Editing a nanobody against a Mucilaginibacter DUF2116 family Zn-ribbon domain-containing protein

Target sequence: MIRLTPEENDRKCEECGKGLHGRIDQRFCNDLCRNDYNRKKRLFEKSIEPPFIRQVINVIRRNHKILERYNDGSDNRLVSRQELIERGFSFKFFTSIYQTQKGDIYHYVFDYGWLATESGKILLVRKIEQADI

Starting nanobody: EVQLVESGGGLVQAGGSLRLSCAASGFTVDSYAMYWYRQAPGKEREWVAAILRDGNTYYADSVKGRFTISRDNSKNTVYLQMNSLKPEDTAVYYCNVDVKSSGGETTEYWGQGTQVTVSS

This is the structural model for those sequences.
């Protein structure tokens, strides 16, 4: 009965998955696999964004989902700031704004928006055009 | 001193109309968002309408298309025109504003309310 040692008996090419029968430090069955692996790795490393970019995108998606649940069509809502905070809404991140002549600033996550008035009152609105590129 | 005085409530038949007034003093009505709320017996006070500093107006679903909020800056007064009234609109109607003091603190003010009763 052959004694199994974990890595030496289960070693596979890191690119194609075929079994490796050479030295313990062998990672690829040939130069073509090594070259393909390294090319894919370089392309992947160029595509990696800092973690906070995906995290912010996820916050924006969550904000949109929260506001969507308040809107049953095109109707407006007046809610408290605290209620939105309790649902996990973040006022820090948005996709666009609209500023009125008197200086009121509507913030939007795509087509759903909010205006904070005094005393923590939040007016929820929708403007489809704010999602346009 | 900030003060809000509502008037114009009364008894009206279903399908009728009323106009409520909110005379303001101690601030100008176009300097802050102004609100109408209502409270029916045994129920929580609920938001009805808002008019923002820039004149944009917003309404609760239950009154949209029937009620119109407006203001007259020369009279320092906010109005609520109520058309196609329903028995469900029966409530005390309140005018509301949040005013920012010179110290940066915001104080919420309410009028005393005006009764609207819609008979079927």
């Amino acid at each position: 009965m052959i004694r199994l040692t974990p890595e030496e008996n289960d070693r596979k090419c890191e690119e194609c998955g075929k079994g490796l029968h050479g030295r313990i430090d062998q990672r690829f069955c040939n130069d073509l696999c090594r070259n393909d692996y390294n090319r894919k790795k370089r392309l992947f490393e160029k595509s990696i964004e800092p973690p906070f970019i995906r995290q912010v995108i996820n916050v924006i998606r969550r904000n949109h989902k929260i506001l969507e649940r308040y809107n049953d069509g095109s109707d407006n809502r007046l809610v408290s700031r605290q209620e939105l905070i309790e649902r996990g809404f973040s006022f820090k991140f948005f996709t666009s704004i609209y500023q009125t002549q008197k200086g009121d600033i509507y913030h939007y996550v795509f087509d759903y928006g909010w205006l904070a008035t005094e005393s923590g009152k939040i007016l929820l609105v929708r403007k489809i055009e704010q999602a346009d590129i | 001193e900030v003060q809000l005085v509502e008037s114009g409530g009364g008894l009206v038949q279903a399908g009728g109309s009323l106009r409520l007034s909110c005379a303001a003093s101690g601030f100008t009505v176009d300097s802050y968002a102004m609100y109408w709320y209502r409270q029916a017996p045994g129920k929580e006070r609920e938001w009805v309408a808002a008019i923002l500093r820039d004149g944009n107006t917003y309404y609760a679903d239950s009154v949209k298309g029937r009620f119109t909020i407006s203001r007259d800056n020369s009279k320092n007064t906010v109005y609520l025109q109520m058309n196609s009234l329903k028995p469900e609109d029966t409530a005390v109607y309140y005018c509301n504003v949040d005013v920012k003091s010179s110290g940066g603190e915001t104080t919420e003010y309410w009028g005393q309310g005006t009764q609207v009763t819609v008979s079927s």

The site spans target strand residues, including T100, D104, Y106, L115, T117, K121, L123 and V125, and loop residues such as D75, R77, L78, K102, E118 and S119. Numbering runs sequentially along each chain, with no antibody scheme. All structures are predictions, and the binding calls are computed from them rather than measured. Each mutant is built on and compared with the baseline, the best design so far.

The first edit is D54->R in CDR2. The aspartate hydrogen-bonds to target T100 and lies against K102, close to the like-charged D104. This mutant is predicted to bind far worse, with no reliable placement on the target. Arginine probably brings too much bulk and positive charge next to K102.

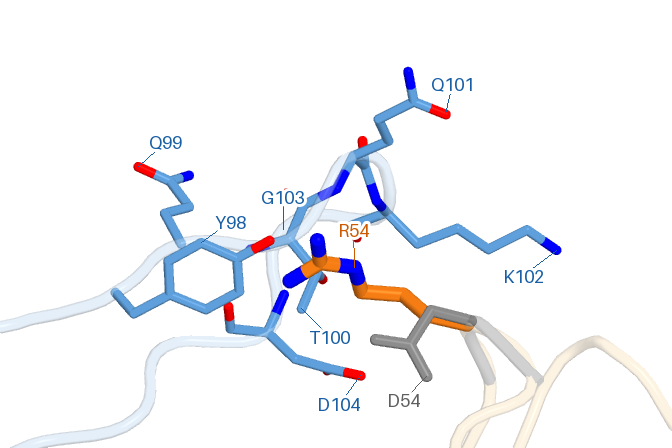
D54->R overlaid on the baseline pose near target T100, K102 and D104, with the old side chain gray, the new one orange and target residues blue. Only one of the repeated predictions is pictured each time, with dashes for its possible hydrogen bonds; the text counts only contacts that most of the models share.

Next come Y35->E in CDR1 and T106->K in CDR3. The tyrosine rests against target L78 and K121 and hydrogen-bonds to T117, while the threonine touches S119. Together the edits are predicted to destabilize the complex severely, leaving its geometry uncertain. A charge beside L78 may be costly, but either edit could be responsible.

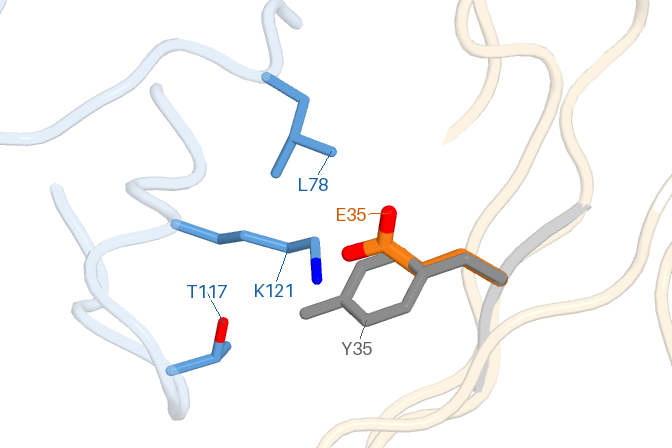
Y35->E overlaid on the baseline pose, with target L78, T117 and K121.

Y58->R replaces a CDR2 tyrosine that contacts target N76, Y106, L123 and V125 and hydrogen-bonds to Y106. Predicted binding is much worse, and no dependable pose emerges. A flexible, charged side chain likely suits this largely hydrophobic patch poorly.

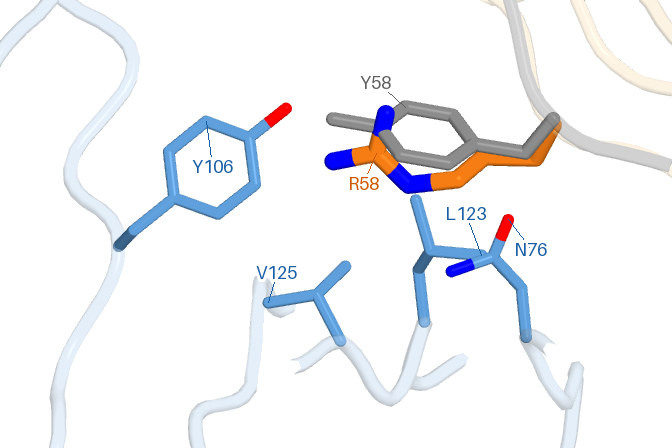
Y58->R overlaid on the baseline pose, with target N76, Y106, L123 and V125.

L52->G removes the CDR2 side chain that meets target L115. The mutant is predicted to bind much worse and has no convincing pose. Glycine presumably leaves a hydrophobic gap and may also loosen the loop.

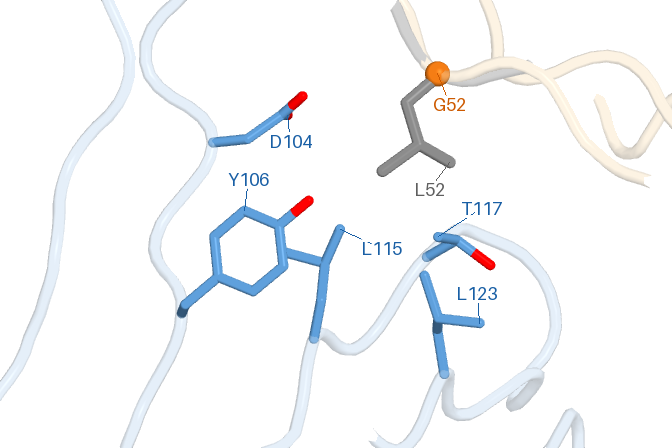
L52->G overlaid on the baseline pose, near target Y106, L115 and L123.

Y35->S on its own swaps out the ring that touches target L78, T117 and K121. It is predicted to destabilize the complex greatly, and the arrangement becomes unreliable. Serine keeps a hydroxyl but is probably too short to fill the space.

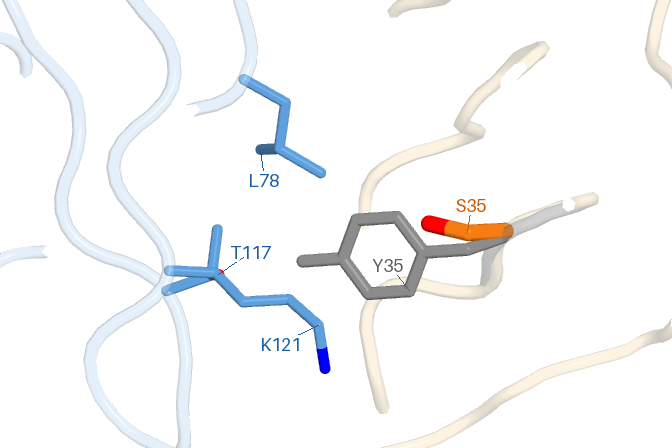
Y35->S overlaid on the baseline pose, with target L78, T117 and K121.

In CDR1, D30->S changes a residue that holds target K102 through a salt bridge and a backbone hydrogen bond. This mutant is predicted to bind worse, though the drop is smaller than the earlier ones. Its pose is uncertain, but losing the charge partner for K102 is a plausible cause.

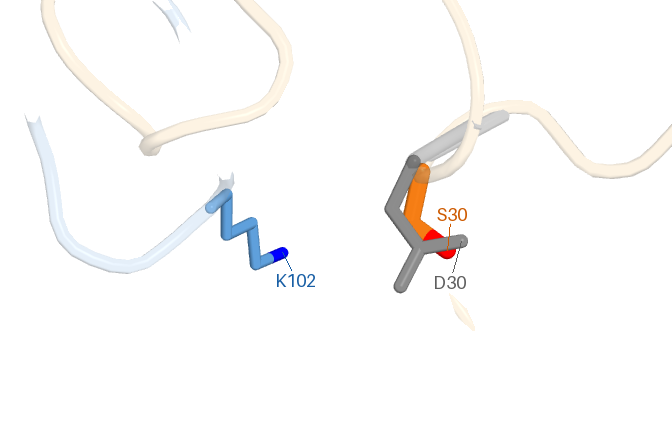
D30->S beside target K102.

Y58->W puts a larger ring where tyrosine meets target N76, Y106, L123 and V125. The prediction is for far worse binding, without a trustworthy pose. Aromaticity alone seems insufficient, as tryptophan may crowd the patch or misplace the hydrogen bond to Y106.

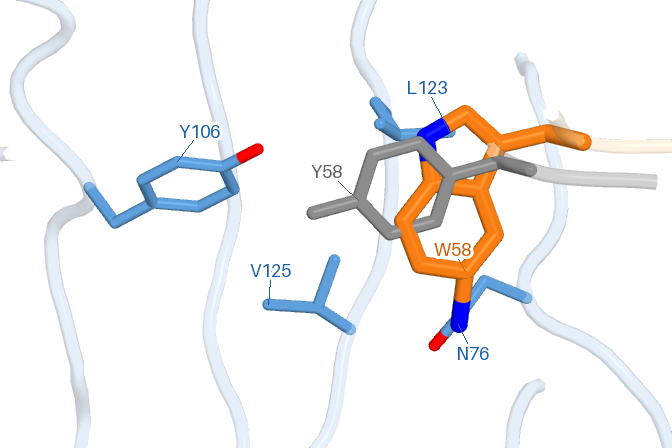
Y58->W with target N76, Y106, L123 and V125.

S31->D and A33->F come together in CDR1. The serine has no consistent target contact, and the alanine only grazes target T117. The pair is predicted to stabilize the complex, and both edits enter the baseline. F33 lies against target D104, L115 and T117, while D31 still makes no lasting contact. Binder K100 gains a salt bridge to target E118 and binder D61 a hydrogen bond to S74, although Y35 loses its bond to T117. The ring plausibly fills an empty space, but neither edit is tested alone.

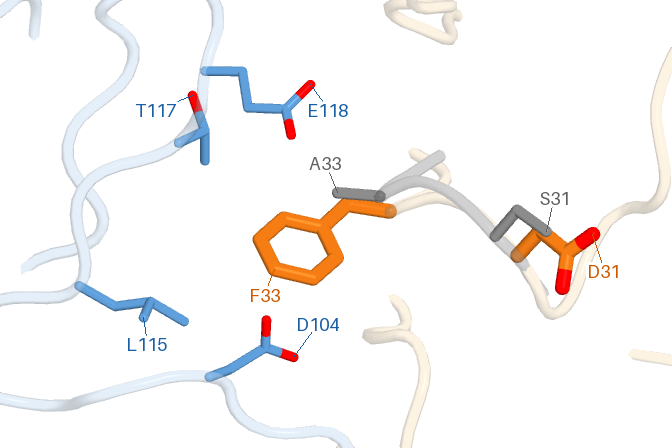
A33->F and S31->D, with target D104, L115, T117 and E118.

R53->E reverses a CDR2 charge. The arginine forms a salt bridge with target D104, leans on K102 and hydrogen-bonds to that lysine's backbone. The mutant is predicted to bind far worse and cannot be placed reliably. Glutamate would likely repel D104, and it cannot donate the hydrogen bond.

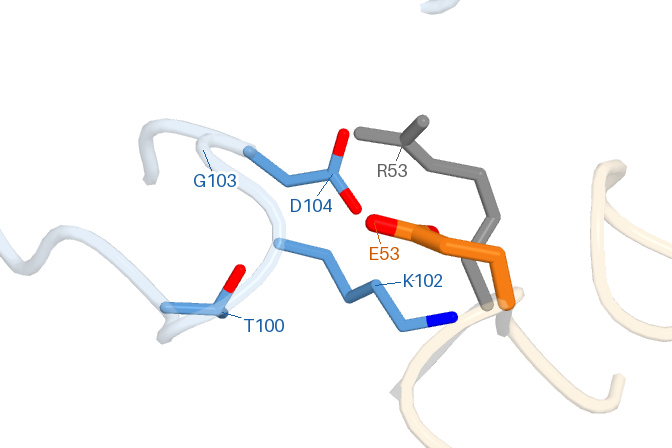
R53->E overlaid on the baseline pose, near target K102, G103 and D104.

Another mutant combines F33->S, Y58->F and K100->S. F33 covers target D104, L115 and T117, Y58 bonds to Y106 beside L123 and V125, and K100 in CDR3 pairs with E118. These edits are predicted to destabilize the complex badly, with no clear pose. A ring, a hydroxyl and a charge disappear at once, so their costs cannot be separated.

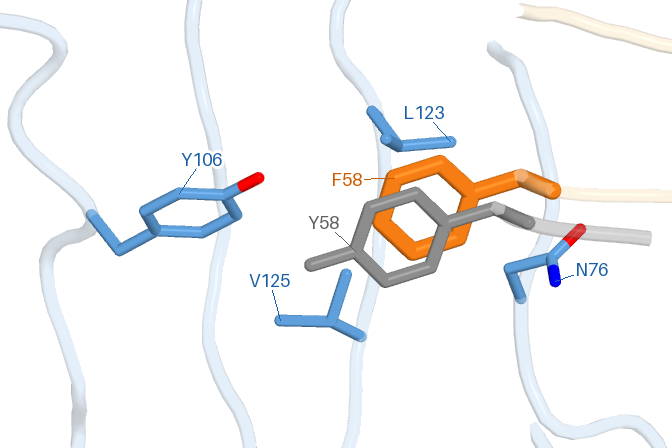
Y58->F with target N76, Y106, L123 and V125.

G55->D is then paired with Y58->F in CDR2. The glycine has no regular target contact, whereas the tyrosine touches target N76, Y106, L123 and V125. This mutant is predicted to bind worse. D55 stays out of contact, and F58 keeps only V125, having no hydroxyl to bond with Y106. Binder D30 regains a hold on K102 that had lapsed in the baseline. The missing hydroxyl is a likely cause of the decline, though replacing glycine could also strain the loop.

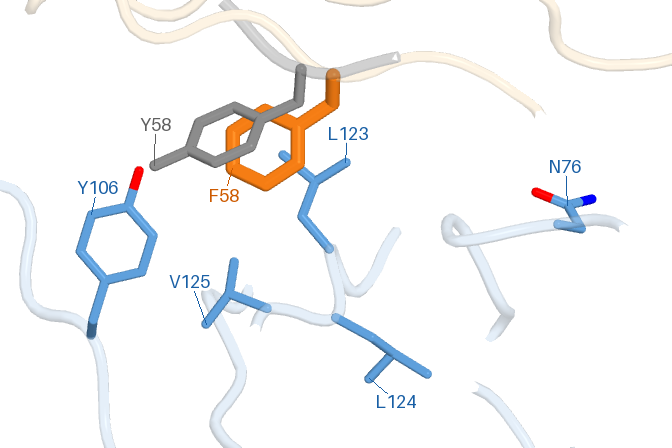
Y58->F with target N76, Y106, L123, L124 and V125.

Y35->N, R53->T and Y58->F alter the residues facing target L78 and K121, K102 and D104, and the Y106 patch, respectively. Much worse binding is predicted, and the pose is unresolved. Losing a ring, a salt bridge and a hydroxyl together probably removes too much support.

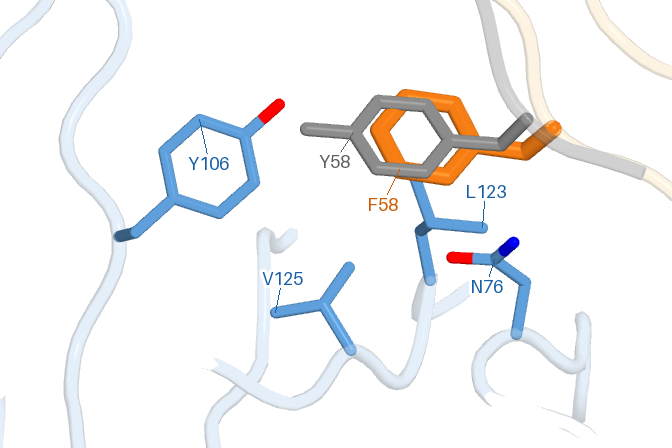
Y58->F shown against target N76, Y106, L123 and V125.

T106->L enlarges the CDR3 residue that touches target S119. It is predicted to destabilize the complex. Leucine reaches both E118 and S119, so the contacts alone do not explain the loss. A larger hydrophobic group may simply suit this polar loop poorly.

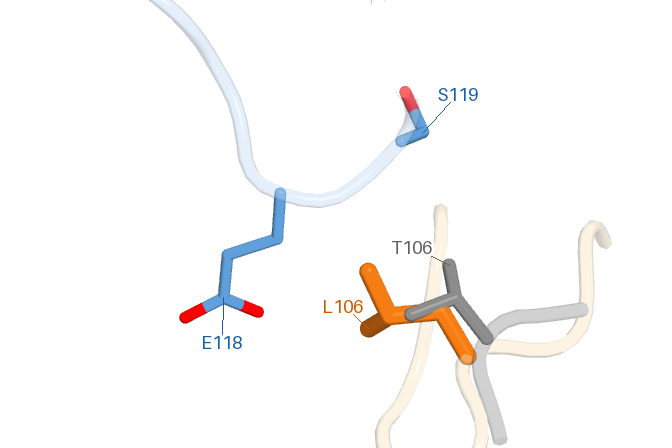
T106->L beside target E118 and S119.

L52->I reshapes a side chain that now contacts target L115 and L123. The mutant is predicted to bind better and becomes the baseline. Isoleucine keeps L115 and trades L123 for Y106, while binder D30 recovers its salt bridge and backbone bond with K102. Branching nearer the backbone probably gives a better fit while keeping the hydrophobic bulk that glycine lacks.

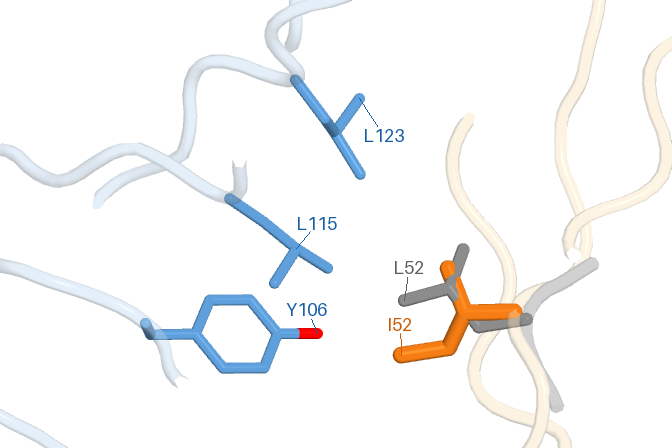
L52->I with target Y106, L115 and L123.

Y35->H, Y58->H and T106->V follow. The old residues touch target L78 and K121, the patch around Y106 and V125, and S119, respectively. The combination is predicted to stabilize the complex, and all three edits carry forward. H58 retains the hydrogen bond to Y106 and contact with V125, V106 stays against S119, and H35 just brushes T117. Binder Y32 and F33 now meet target E118, with F33 adding a backbone hydrogen bond, while binder N96 and D98 lose their bonds to K121. Compact polar rings may let CDR1 settle toward E118, but no single edit can be credited.

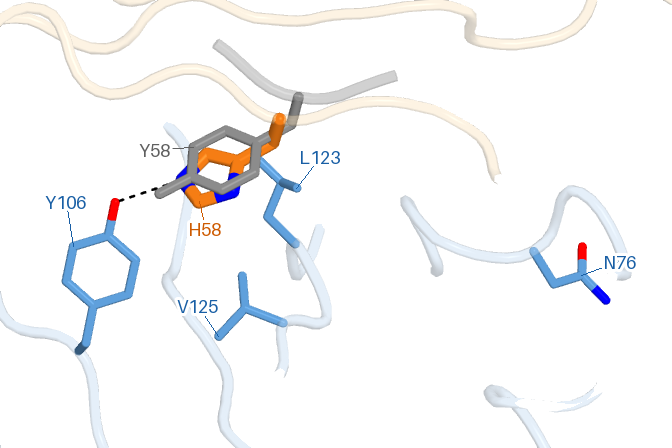
Y58->H with target N76, Y106, L123 and V125.

Y32->S, R53->Y and Y59->V change the CDR1 ring against target E118, the arginine bridging to D104, and a CDR2 tyrosine that only skims R77. This mutant is predicted to bind far worse, with no credible pose. Losing the arginine fits the earlier result at 53, though the other edits may contribute.

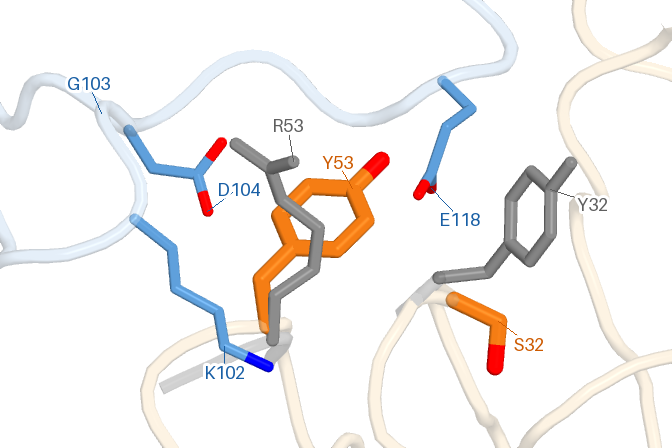
R53->Y and Y32->S overlaid on the baseline pose, with target K102, G103, D104 and E118.

The best design overall carries S31->D, A33->F, Y35->H, L52->I, Y58->H and T106->V. It is predicted to bind far better than the starting nanobody, and its interface is modelled with confidence.

Final nanobody: EVQLVESGGGLVQAGGSLRLSCAASGFTVDDYFMHWYRQAPGKEREWVAAIIRDGNTHYADSVKGRFTISRDNSKNTVYLQMNSLKPEDTAVYYCNVDVKSSGGEVTEYWGQGTQVTVSS

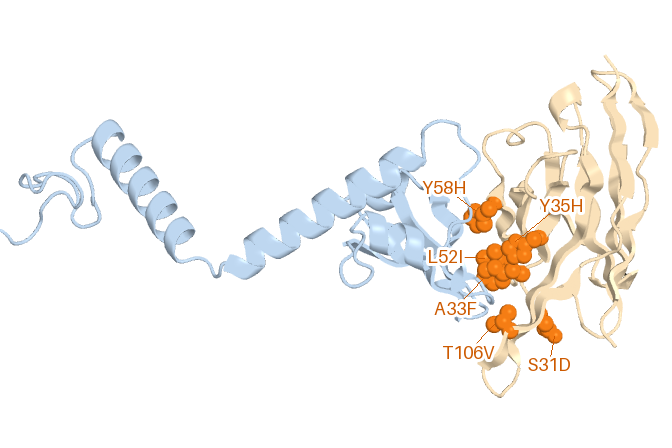
The final complex, with the target pale blue, the binder pale orange and side chains that differ from the start as orange spheres.

For this target, the predictions favor hydrophobic cover over L115, supplied by isoleucine at binder position 52 and phenylalanine at 33. Position 58 appears to need a modest ring that can hydrogen-bond to target Y106, either histidine or tyrosine. Position 35 also seems to want a ring, although histidine there is seen only alongside other edits. Around target K102 and D104, the favored charges are aspartate at binder 30 and 54 and arginine at 53. Binder Y32 against E118, framework W47 against R77 and L78, and a small threonine or valine at 106 round out the modelled interface.

The predictions disfavor reversing the charge at 53 or 54, neutralizing 30, and shrinking 35 or 52 to a tiny residue. They also argue against arginine or tryptophan at 58, probably phenylalanine there too, and leucine at 106.